Antibody recognition of Streptomyces BenC

The target was the Streptomyces protein BenC, or possibly one domain of it, with this sequence: MSTLSVEKLLEIMRATQGESADTSGLTEDVLDKPFTDLNVDSLAVLEVVTQIQDEFKLRIPDSAMEGMETPRQVLDYVNERLEEAA

The starting binder was an antibody Fv: VH: EVQLLESGGGLVQPGGSLRLSCAASGFTDDDAEVSWVRQAPGKGLEWVSSIEGDGSRTYYADSVKGRFTISRDNSKNTLYLQMNSLRAEDTAVYYCARDGPDIRYGGEVLDVWGQGTTVTVSS VL: QAVLTQPASLSASPGASASLTCTLRSGINLDSYFIYWYQQKPGSPPQYLLRYFADKFKQQGSGVPSRFSGSKDASANAGILLISGLQSEDEADYYCMITHKDSRVFGGGTKLTVL

Here is the predicted structure of the unmutated complex.
């Protein structure tokens, strides 16, 4: 039984941004901001998504990234799929 | 060893109907998206339709919307393509394809293909 | 409306390299998409070769020799399939594919001849 929490998503985002990235602004206040406004490129989003697939044993198709423009959209996509698998 | 096997092809008149089947064996999961891809004689590959593993979402190429219906029965490990109002341009070999066990993350790769079943739409 | 364009044919000698291009029409940036490659020999279904997003995110199909590799040319908005050390069995049709707006889009295919 698992859901992806806001706290866990933010933790994964901070962890995948690398040592030199400034992650102090990655709080729940940014959930609805586009990744482009957060300086998170498509490669970084794919790293986040890949980590989520590992931790939650959830397969996320490559094309799902097209609809993941904000952290909230990632959260919503993942939790919908986890609920369907439960 | 994983395997996909298409069946149900044949000769049909324009305006007719056929139902194709794709039997899956050897897979240990049922969460993969499965697709129909067709190839007209001497032509390239054309995606036709896809269905998500739980059947909740289906997708269609514009050329077949409203005429073809994809479905799956996971208790039988079988995918179906109901083809109605067939036209001469639907003449092709129809393949089913899905991800196999070597696809550990991501997906919609289509690394396992069947041998195809031939549909001929002719007067 | 995504369109992938491949040259219709390409010839190369055994032992040489072939570079097969797959160009996505302007207006849709390939940098944000996985590109997939398939090989098809006469009378057989397609066989998956590999997918490529970036050097960190790529995946070789099971049993596909390492002489097959993928890359992207950002200036041309194109994917590239490189086949090095060409062998006679590499003579086949090659298709690229992307998924765009829930549709799968195949290129028209390149017939590779190994002379």
């Amino acid at each position: 039984m698992s859901t992806l929490s806001v706290e866990k998503l933010l933790e994964i985002m901070r962890a995948t941004q690398g040592e030199s990235a400034d992650t102090s602004g990655l709080t729940e206040d940014v959930l609805d901001k586009p990744f482009t406004d957060l300086n998170v490129d498509s490669l970084a989003v794919l790293e986040v998504v890949t980590q989520i697939q590992d931790e939650f044993k959830l397969r996320i198709p490559d094309s799902a990234m097209e609809g993941m423009e904000t952290p909230r959209q990632v959260l919503d996509y993942v939790n919908e799929r986890l609920e369907e698998a439960a | 060893e994983v395997q996909l096997l298409e069946s149900g092809g044949g000769l049909v008149q324009p305006g007719g109907s056929l139902r194709l089947s794709c039997a899956a064996s050897g897979f240990t999961d049922d969460d993969a998206e499965v697709s129909w891809v067709r190839q007209a004689p001497g032509k390239g590959l054309e995606w036709v339709s896809s269905i998500e593993g739980d059947g909740s979402r289906t997708y269609y190429a514009d050329s077949v919307k409203g005429r073809f219906t994809i479905s799956r029965d996971n208790s039988k490990n079988t995918l179906y393509l109901q083809m109605n109002s067939l036209r001469a341009e639907d003449t092709a070999v129809y393949y089913c394809a899905r991800d196999g066990p070597d696809i550990r993350y991501g997906g919609e790769v289509l690394d396992v293909w069947g041998q195809g079943t031939t549909v001929t739409v002719s007067s | 409306q995504a369109v992938l364009t491949q040259p219709a044919s390409l010839s190369a000698s055994p032992g040489a390299s072939a570079s097969l291009t797959c160009t996505l029409r302007s207006g849709i940036n390939l940098d944000s998409y996985f590109i997939y490659w398939y090989q098809q020999k006469p009378g057989s279904p397609p066989q998956y070769l590999l997918r490529y997003f970036a050097d960190k995110f790529k995946q070789q199909g099971s049993g596909v020799p390492s002489r097959f590799s993928g890359s992207k040319d950002a200036s041309a908005n194109a994917g590239i399939l490189l086949i090095s050390g060409l062998q006679s069995e590499d003579e086949a049709d090659y298709y690229c594919m992307i998924t765009h707006k829930d549709s799968r889009v195949f290129g028209g295919g390149t017939k590779l001849t190994v002379l």

All structures and binding effects were computed rather than measured. Residues are numbered sequentially along each chain, not by an antibody scheme.

The site on BenC combined a hydrophobic helical patch at Leu43 and Leu46, a loop from Arg59 to Pro61, and many acidic residues, including Asp62, Glu66, Glu80 and Glu84. Each variant was compared with its parent, the best design up to that point.

When light-chain Phe34→Asn + Arg51→Ala + Phe53→Met was introduced, predicted binding weakened greatly. The two rings had together covered target Ser42, Leu43, Leu46 and Asp62, and the arginine had formed a salt bridge with Asp62. The variant could not be placed reliably. Losing both aromatic packing and charge pairing probably mattered, but their shares could not be separated.

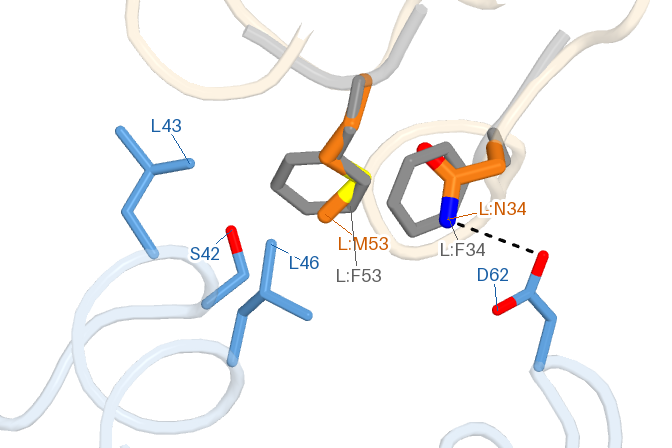
Light-chain Phe34→Asn and Phe53→Met near target Ser42, Leu43, Leu46 and Asp62, with old side chains gray, new ones orange and target residues blue. Here and below, any dashes link polar atoms that lie close in one sampled model; the text goes by what most predictions agree on, which may be fewer bonds.

Light-chain Phe57→Tyr made modelled binding essentially no different. Either ring lay against target Leu43, Leu46, Glu47 and Thr50, suggesting that the patch tolerated a hydroxyl without rewarding it. Phenylalanine was retained.

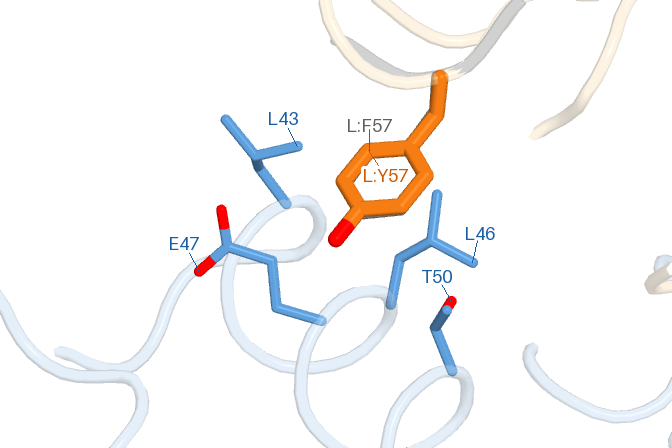
Light-chain Phe57→Tyr with target Leu43, Leu46, Glu47 and Thr50.

For heavy-chain Tyr105→Asn, the prediction in short was little change. The tyrosine had only grazed target Gln53, and asparagine found no lasting partner. Heavy-chain Asp102 gained a hydrogen bond to Gln53 while heavy-chain Gly106 and Gly107 lost their backbone bonds to the target, possibly an even trade. The parent was kept.

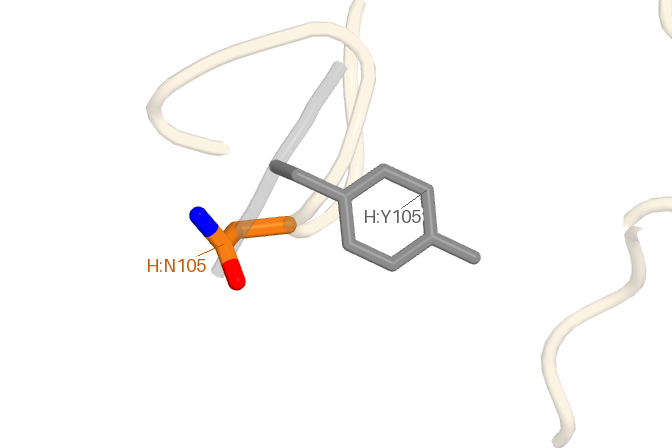
Heavy-chain Tyr105→Asn, with the old binder laid onto the new pose and no target residue near enough to draw.

Heavy-chain Gly106→Leu was predicted to give a looser binder than the parent. In place of glycine's backbone hydrogen bond to target Gln53, leucine nestled among target Leu46, Val49, Ile60, Asp62 and Met65. However, light-chain Arg51 lost its salt bridge to Asp62, and heavy-chain Glu108 its hydrogen bond to target Ser63. The added bulk apparently cost more in polar contacts than it returned in packing.

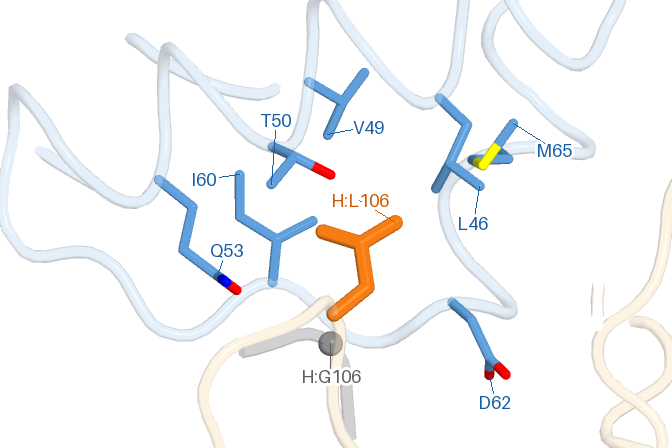
Heavy-chain Gly106→Leu with target Leu46, Val49, Gln53, Ile60, Asp62 and Met65.

With heavy-chain Ser56→Arg, the computed verdict was improvement. Serine had made no stable contact from the second heavy-chain loop, whereas arginine reached target Glu84 and rested against it. Heavy-chain Gly107 also gained a backbone-to-backbone hydrogen bond with target Asp62. A long cationic side chain plausibly suited this acidic corner, even without a salt bridge of its own. This variant became the parent.

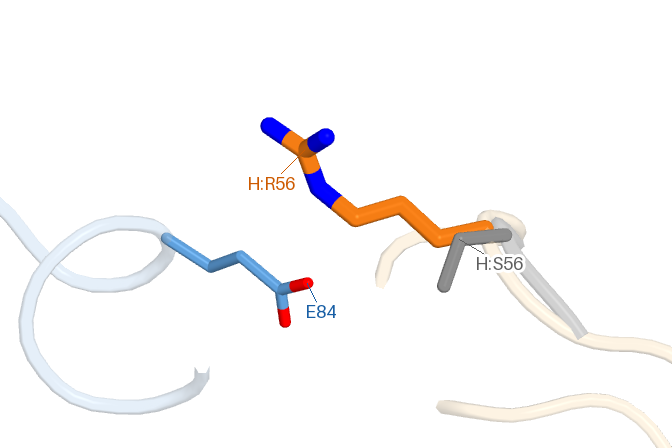
Heavy-chain Ser56→Arg with target Glu84.

Applied to the new parent, heavy-chain Glu108→Asp was about neutral for predicted binding. The shorter acid still touched target Pro61 but lost the hydrogen bond to Ser63. New bonds from heavy-chain Asp99 and Gly106 to target Arg59 may have compensated. The parent stayed unchanged.

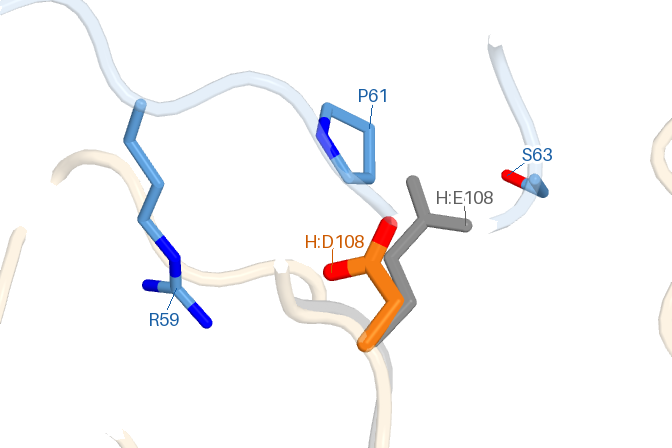
Heavy-chain Glu108→Asp with target Arg59, Pro61 and Ser63.

When heavy-chain Gly106→Tyr + light-chain Arg51→Asn + light-chain Thr99→Arg was introduced, modelled binding weakened. Position 99 exchanged packing against target Ser63 for a salt bridge to Asp62, the partner that position 51 had given up, and the tyrosine made no persistent contact. The pose shifted, separating heavy-chain Arg56 from target Glu84 and heavy-chain Arg57 from target Glu80. Supplying the charge from another position was evidently insufficient in this combination.

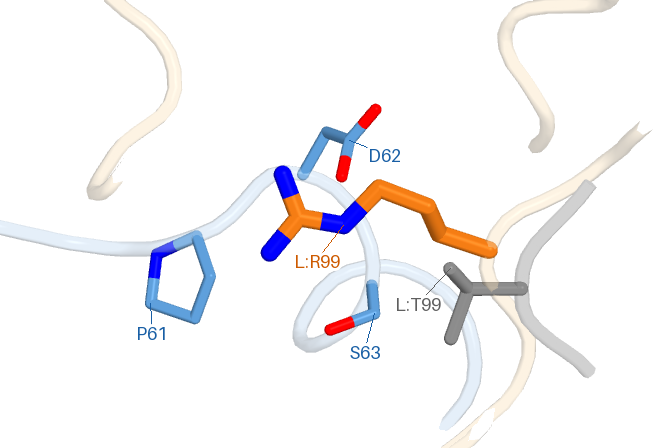
Light-chain Thr99→Arg with target Pro61, Asp62 and Ser63.

Heavy-chain Val109→Ala left computed binding about the same and was not adopted. Valine had merely brushed target Asp62, so there was probably little packing to lose. Heavy-chain Gly107 lost its bonds to Asp62, perhaps offset by a new salt bridge between heavy-chain Arg104 and target Asp54.

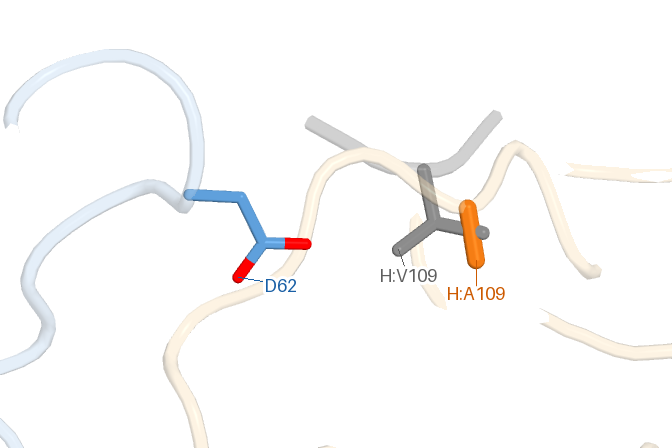
Heavy-chain Val109→Ala with target Asp62.

For heavy-chain Arg57→Asp, the prediction was worse binding. Arginine had formed salt bridges with target Glu80 and Glu84, despite lying near target Arg81. Aspartate held no steady contact, not even with that arginine. The two acids seemed to set the local preference for a long, positive side chain.

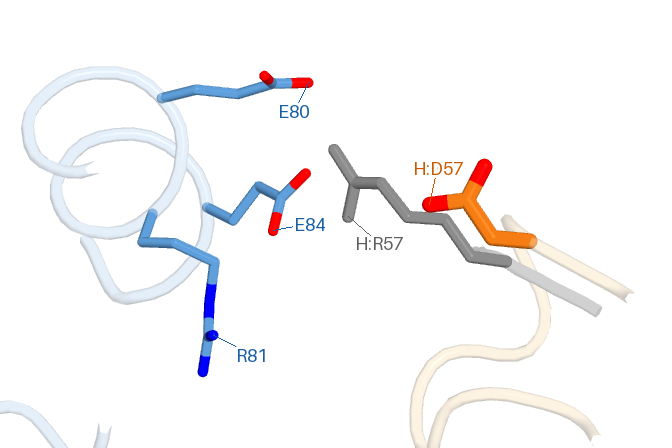
Heavy-chain Arg57→Asp with target Glu80, Arg81 and Glu84.

Heavy-chain Ile103→Asn + light-chain Tyr33→Lys + light-chain Phe57→Tyr gave a binder expected to be neither tighter nor looser than the parent. Lysine replaced tyrosine's hydrogen bond and packing at target Glu66 with a salt bridge, and the ring at 57 kept its contacts. Meanwhile, the third heavy-chain loop lost backbone bonds to target Gln53, Arg59 and Asp62. Gains and losses may have cancelled, and the parent was retained.

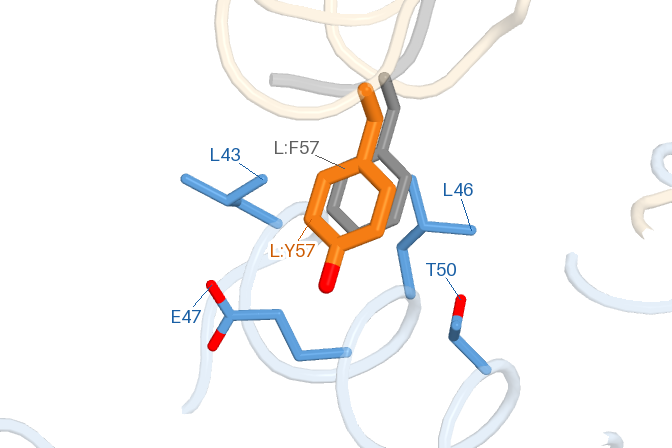
Light-chain Phe57→Tyr beside target Leu43, Leu46, Glu47 and Thr50.

With heavy-chain Gly107→Phe + heavy-chain Glu108→Ala + light-chain Phe34→Tyr, the predicted verdict was severe impairment. Position 107 traded its backbone bonds to target Asp62 for packing against Arg59 and Pro61, and alanine gave up glutamate's contacts with target Pro61 and Ser63. The light-chain ring still met target Leu46 and Asp62. This pointed toward the heavy-chain substitutions, although neither was tested alone.

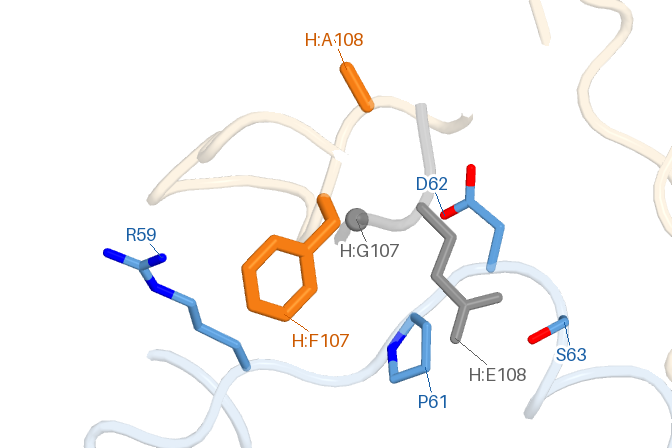
Heavy-chain Gly107→Phe and Glu108→Ala with target Arg59, Pro61, Asp62 and Ser63.

Applied to the parent, heavy-chain Gly106→Tyr + light-chain Phe53→Val + light-chain Thr99→Glu strongly disfavored predicted binding. No dependable pose emerged, leaving only the old contacts as a guide. The variant enlarged a glycine that had bonded to target Gln53, removed a ring from the leucine patch, and put an acid where threonine had touched target Ser63, beside Asp62. Any of these could have contributed.

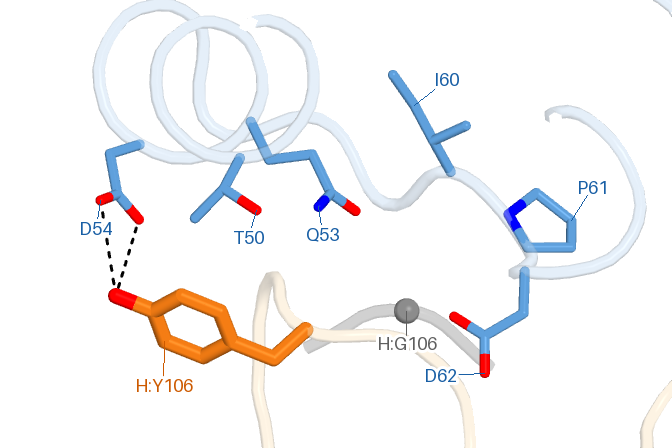
Heavy-chain Gly106→Tyr with target Thr50, Gln53, Asp54, Ile60, Pro61 and Asp62.

When heavy-chain Arg57→Glu + heavy-chain Gly106→Tyr + light-chain Tyr36→His was introduced, computed binding weakened. The salt bridges to target Glu80 and Glu84 disappeared, and histidine scarcely reached target Asp62, to which light-chain Tyr36 had hydrogen-bonded. The new tyrosine leaned on target Arg59. The result agreed with the earlier charge reversal at heavy-chain position 57 without isolating it.

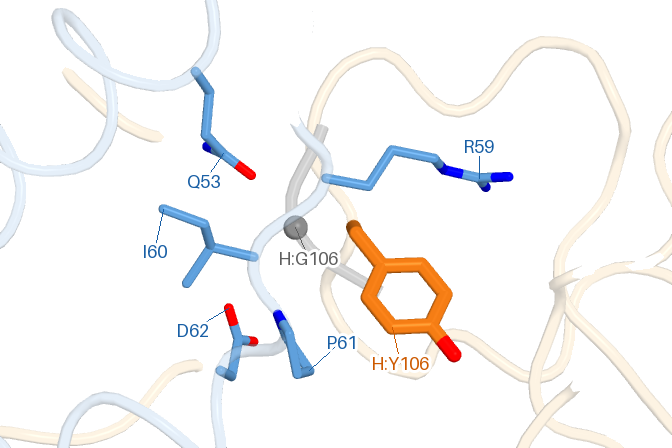
Heavy-chain Gly106→Tyr with target Gln53, Arg59, Ile60, Pro61 and Asp62.

Light-chain Tyr33→Asp + Phe53→Pro + Ala54→Gly made predicted binding much weaker, and the complex could not be modelled with confidence. Aspartate may have repelled target Glu66, formerly the tyrosine's partner. Proline removed an aromatic face from the leucine patch and, with glycine replacing an alanine that had grazed target Leu43, may have reshaped the loop.

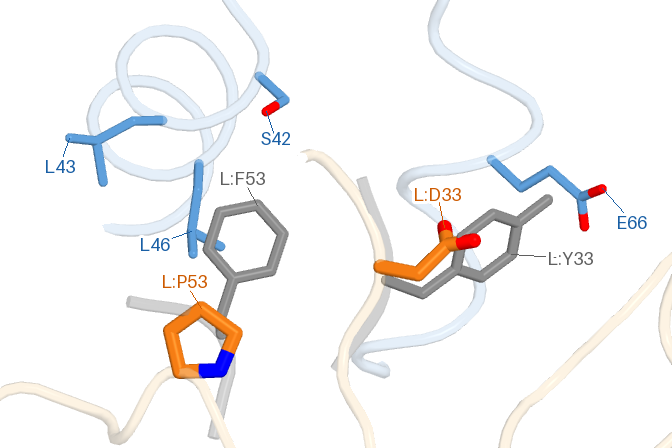
Light-chain Phe53→Pro and Tyr33→Asp, laid onto the parent's pose, with target Ser42, Leu43, Leu46 and Glu66.

For heavy-chain Glu108→Asp + light-chain Asp31→Asn + light-chain Tyr33→Lys, the prediction was better binding. Lysine formed a salt bridge with target Glu66, which gained a hydrogen bond from light-chain Thr99 and lost those from light-chain Tyr33 and His100. Position 108 kept its contact with target Pro61 but not Ser63, and position 31 lost its hydrogen bond to target Ser42. A more positive light-chain loop may have suited the acidic target. Still, Glu108→Asp had been neutral alone, Tyr33→Lys had appeared in a neutral combination, and Asp31→Asn was never isolated, so none could take the credit. All three were carried forward.

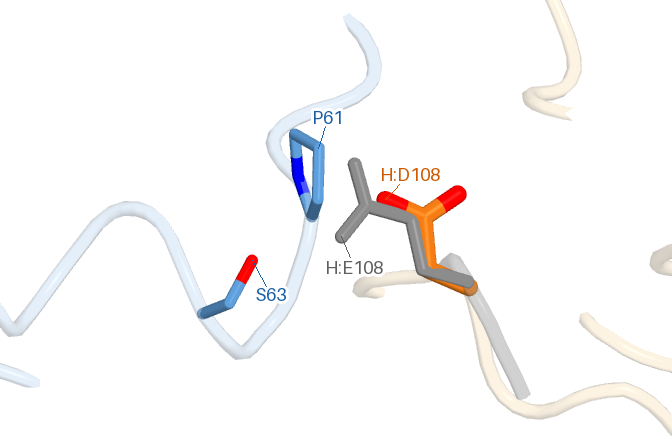
Heavy-chain Glu108→Asp with target Pro61 and Ser63.

The best design thus carried heavy-chain Ser56→Arg + Glu108→Asp and light-chain Asp31→Asn + Tyr33→Lys. Its predicted binding was far better than that of the starting antibody, with moderate confidence in the modelled interface. Its sequence was: VH: EVQLLESGGGLVQPGGSLRLSCAASGFTDDDAEVSWVRQAPGKGLEWVSSIEGDGRRTYYADSVKGRFTISRDNSKNTLYLQMNSLRAEDTAVYYCARDGPDIRYGGDVLDVWGQGTTVTVSS VL: QAVLTQPASLSASPGASASLTCTLRSGINLNSKFIYWYQQKPGSPPQYLLRYFADKFKQQGSGVPSRFSGSKDASANAGILLISGLQSEDEADYYCMITHKDSRVFGGGTKLTVL

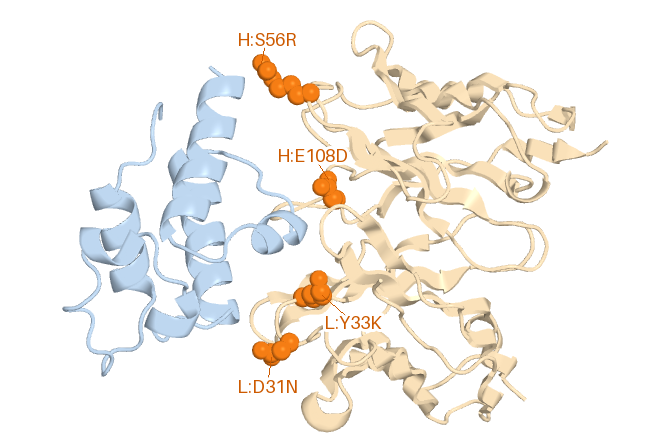
The final complex, with the target pale blue, the binder pale orange and side chains that differ from the start as orange spheres.

Overall, the predictions favored positive side chains facing the target's acids: heavy-chain Arg56 and Arg57 at the Glu80 and Glu84 corner, light-chain Arg51 at Asp62 and, less certainly, light-chain Lys33 at Glu66. The best designs kept aromatic rings at light-chain positions 34, 53 and 57 over the leucine patch, with phenylalanine or tyrosine serving at 57, and kept light-chain Tyr36 hydrogen-bonded to target Asp62. Glycines at heavy-chain positions 106 and 107 appeared to let the backbone bond closely to the target, whereas heavy-chain positions 105 and 109 tolerated smaller residues and 108 accepted either acid. The predictions argued against an acid at heavy-chain position 57 and bulk at heavy-chain position 106, even when that bulk added packing. On the evidence of combined substitutions only, they also discouraged replacing light-chain Arg51 or Phe53.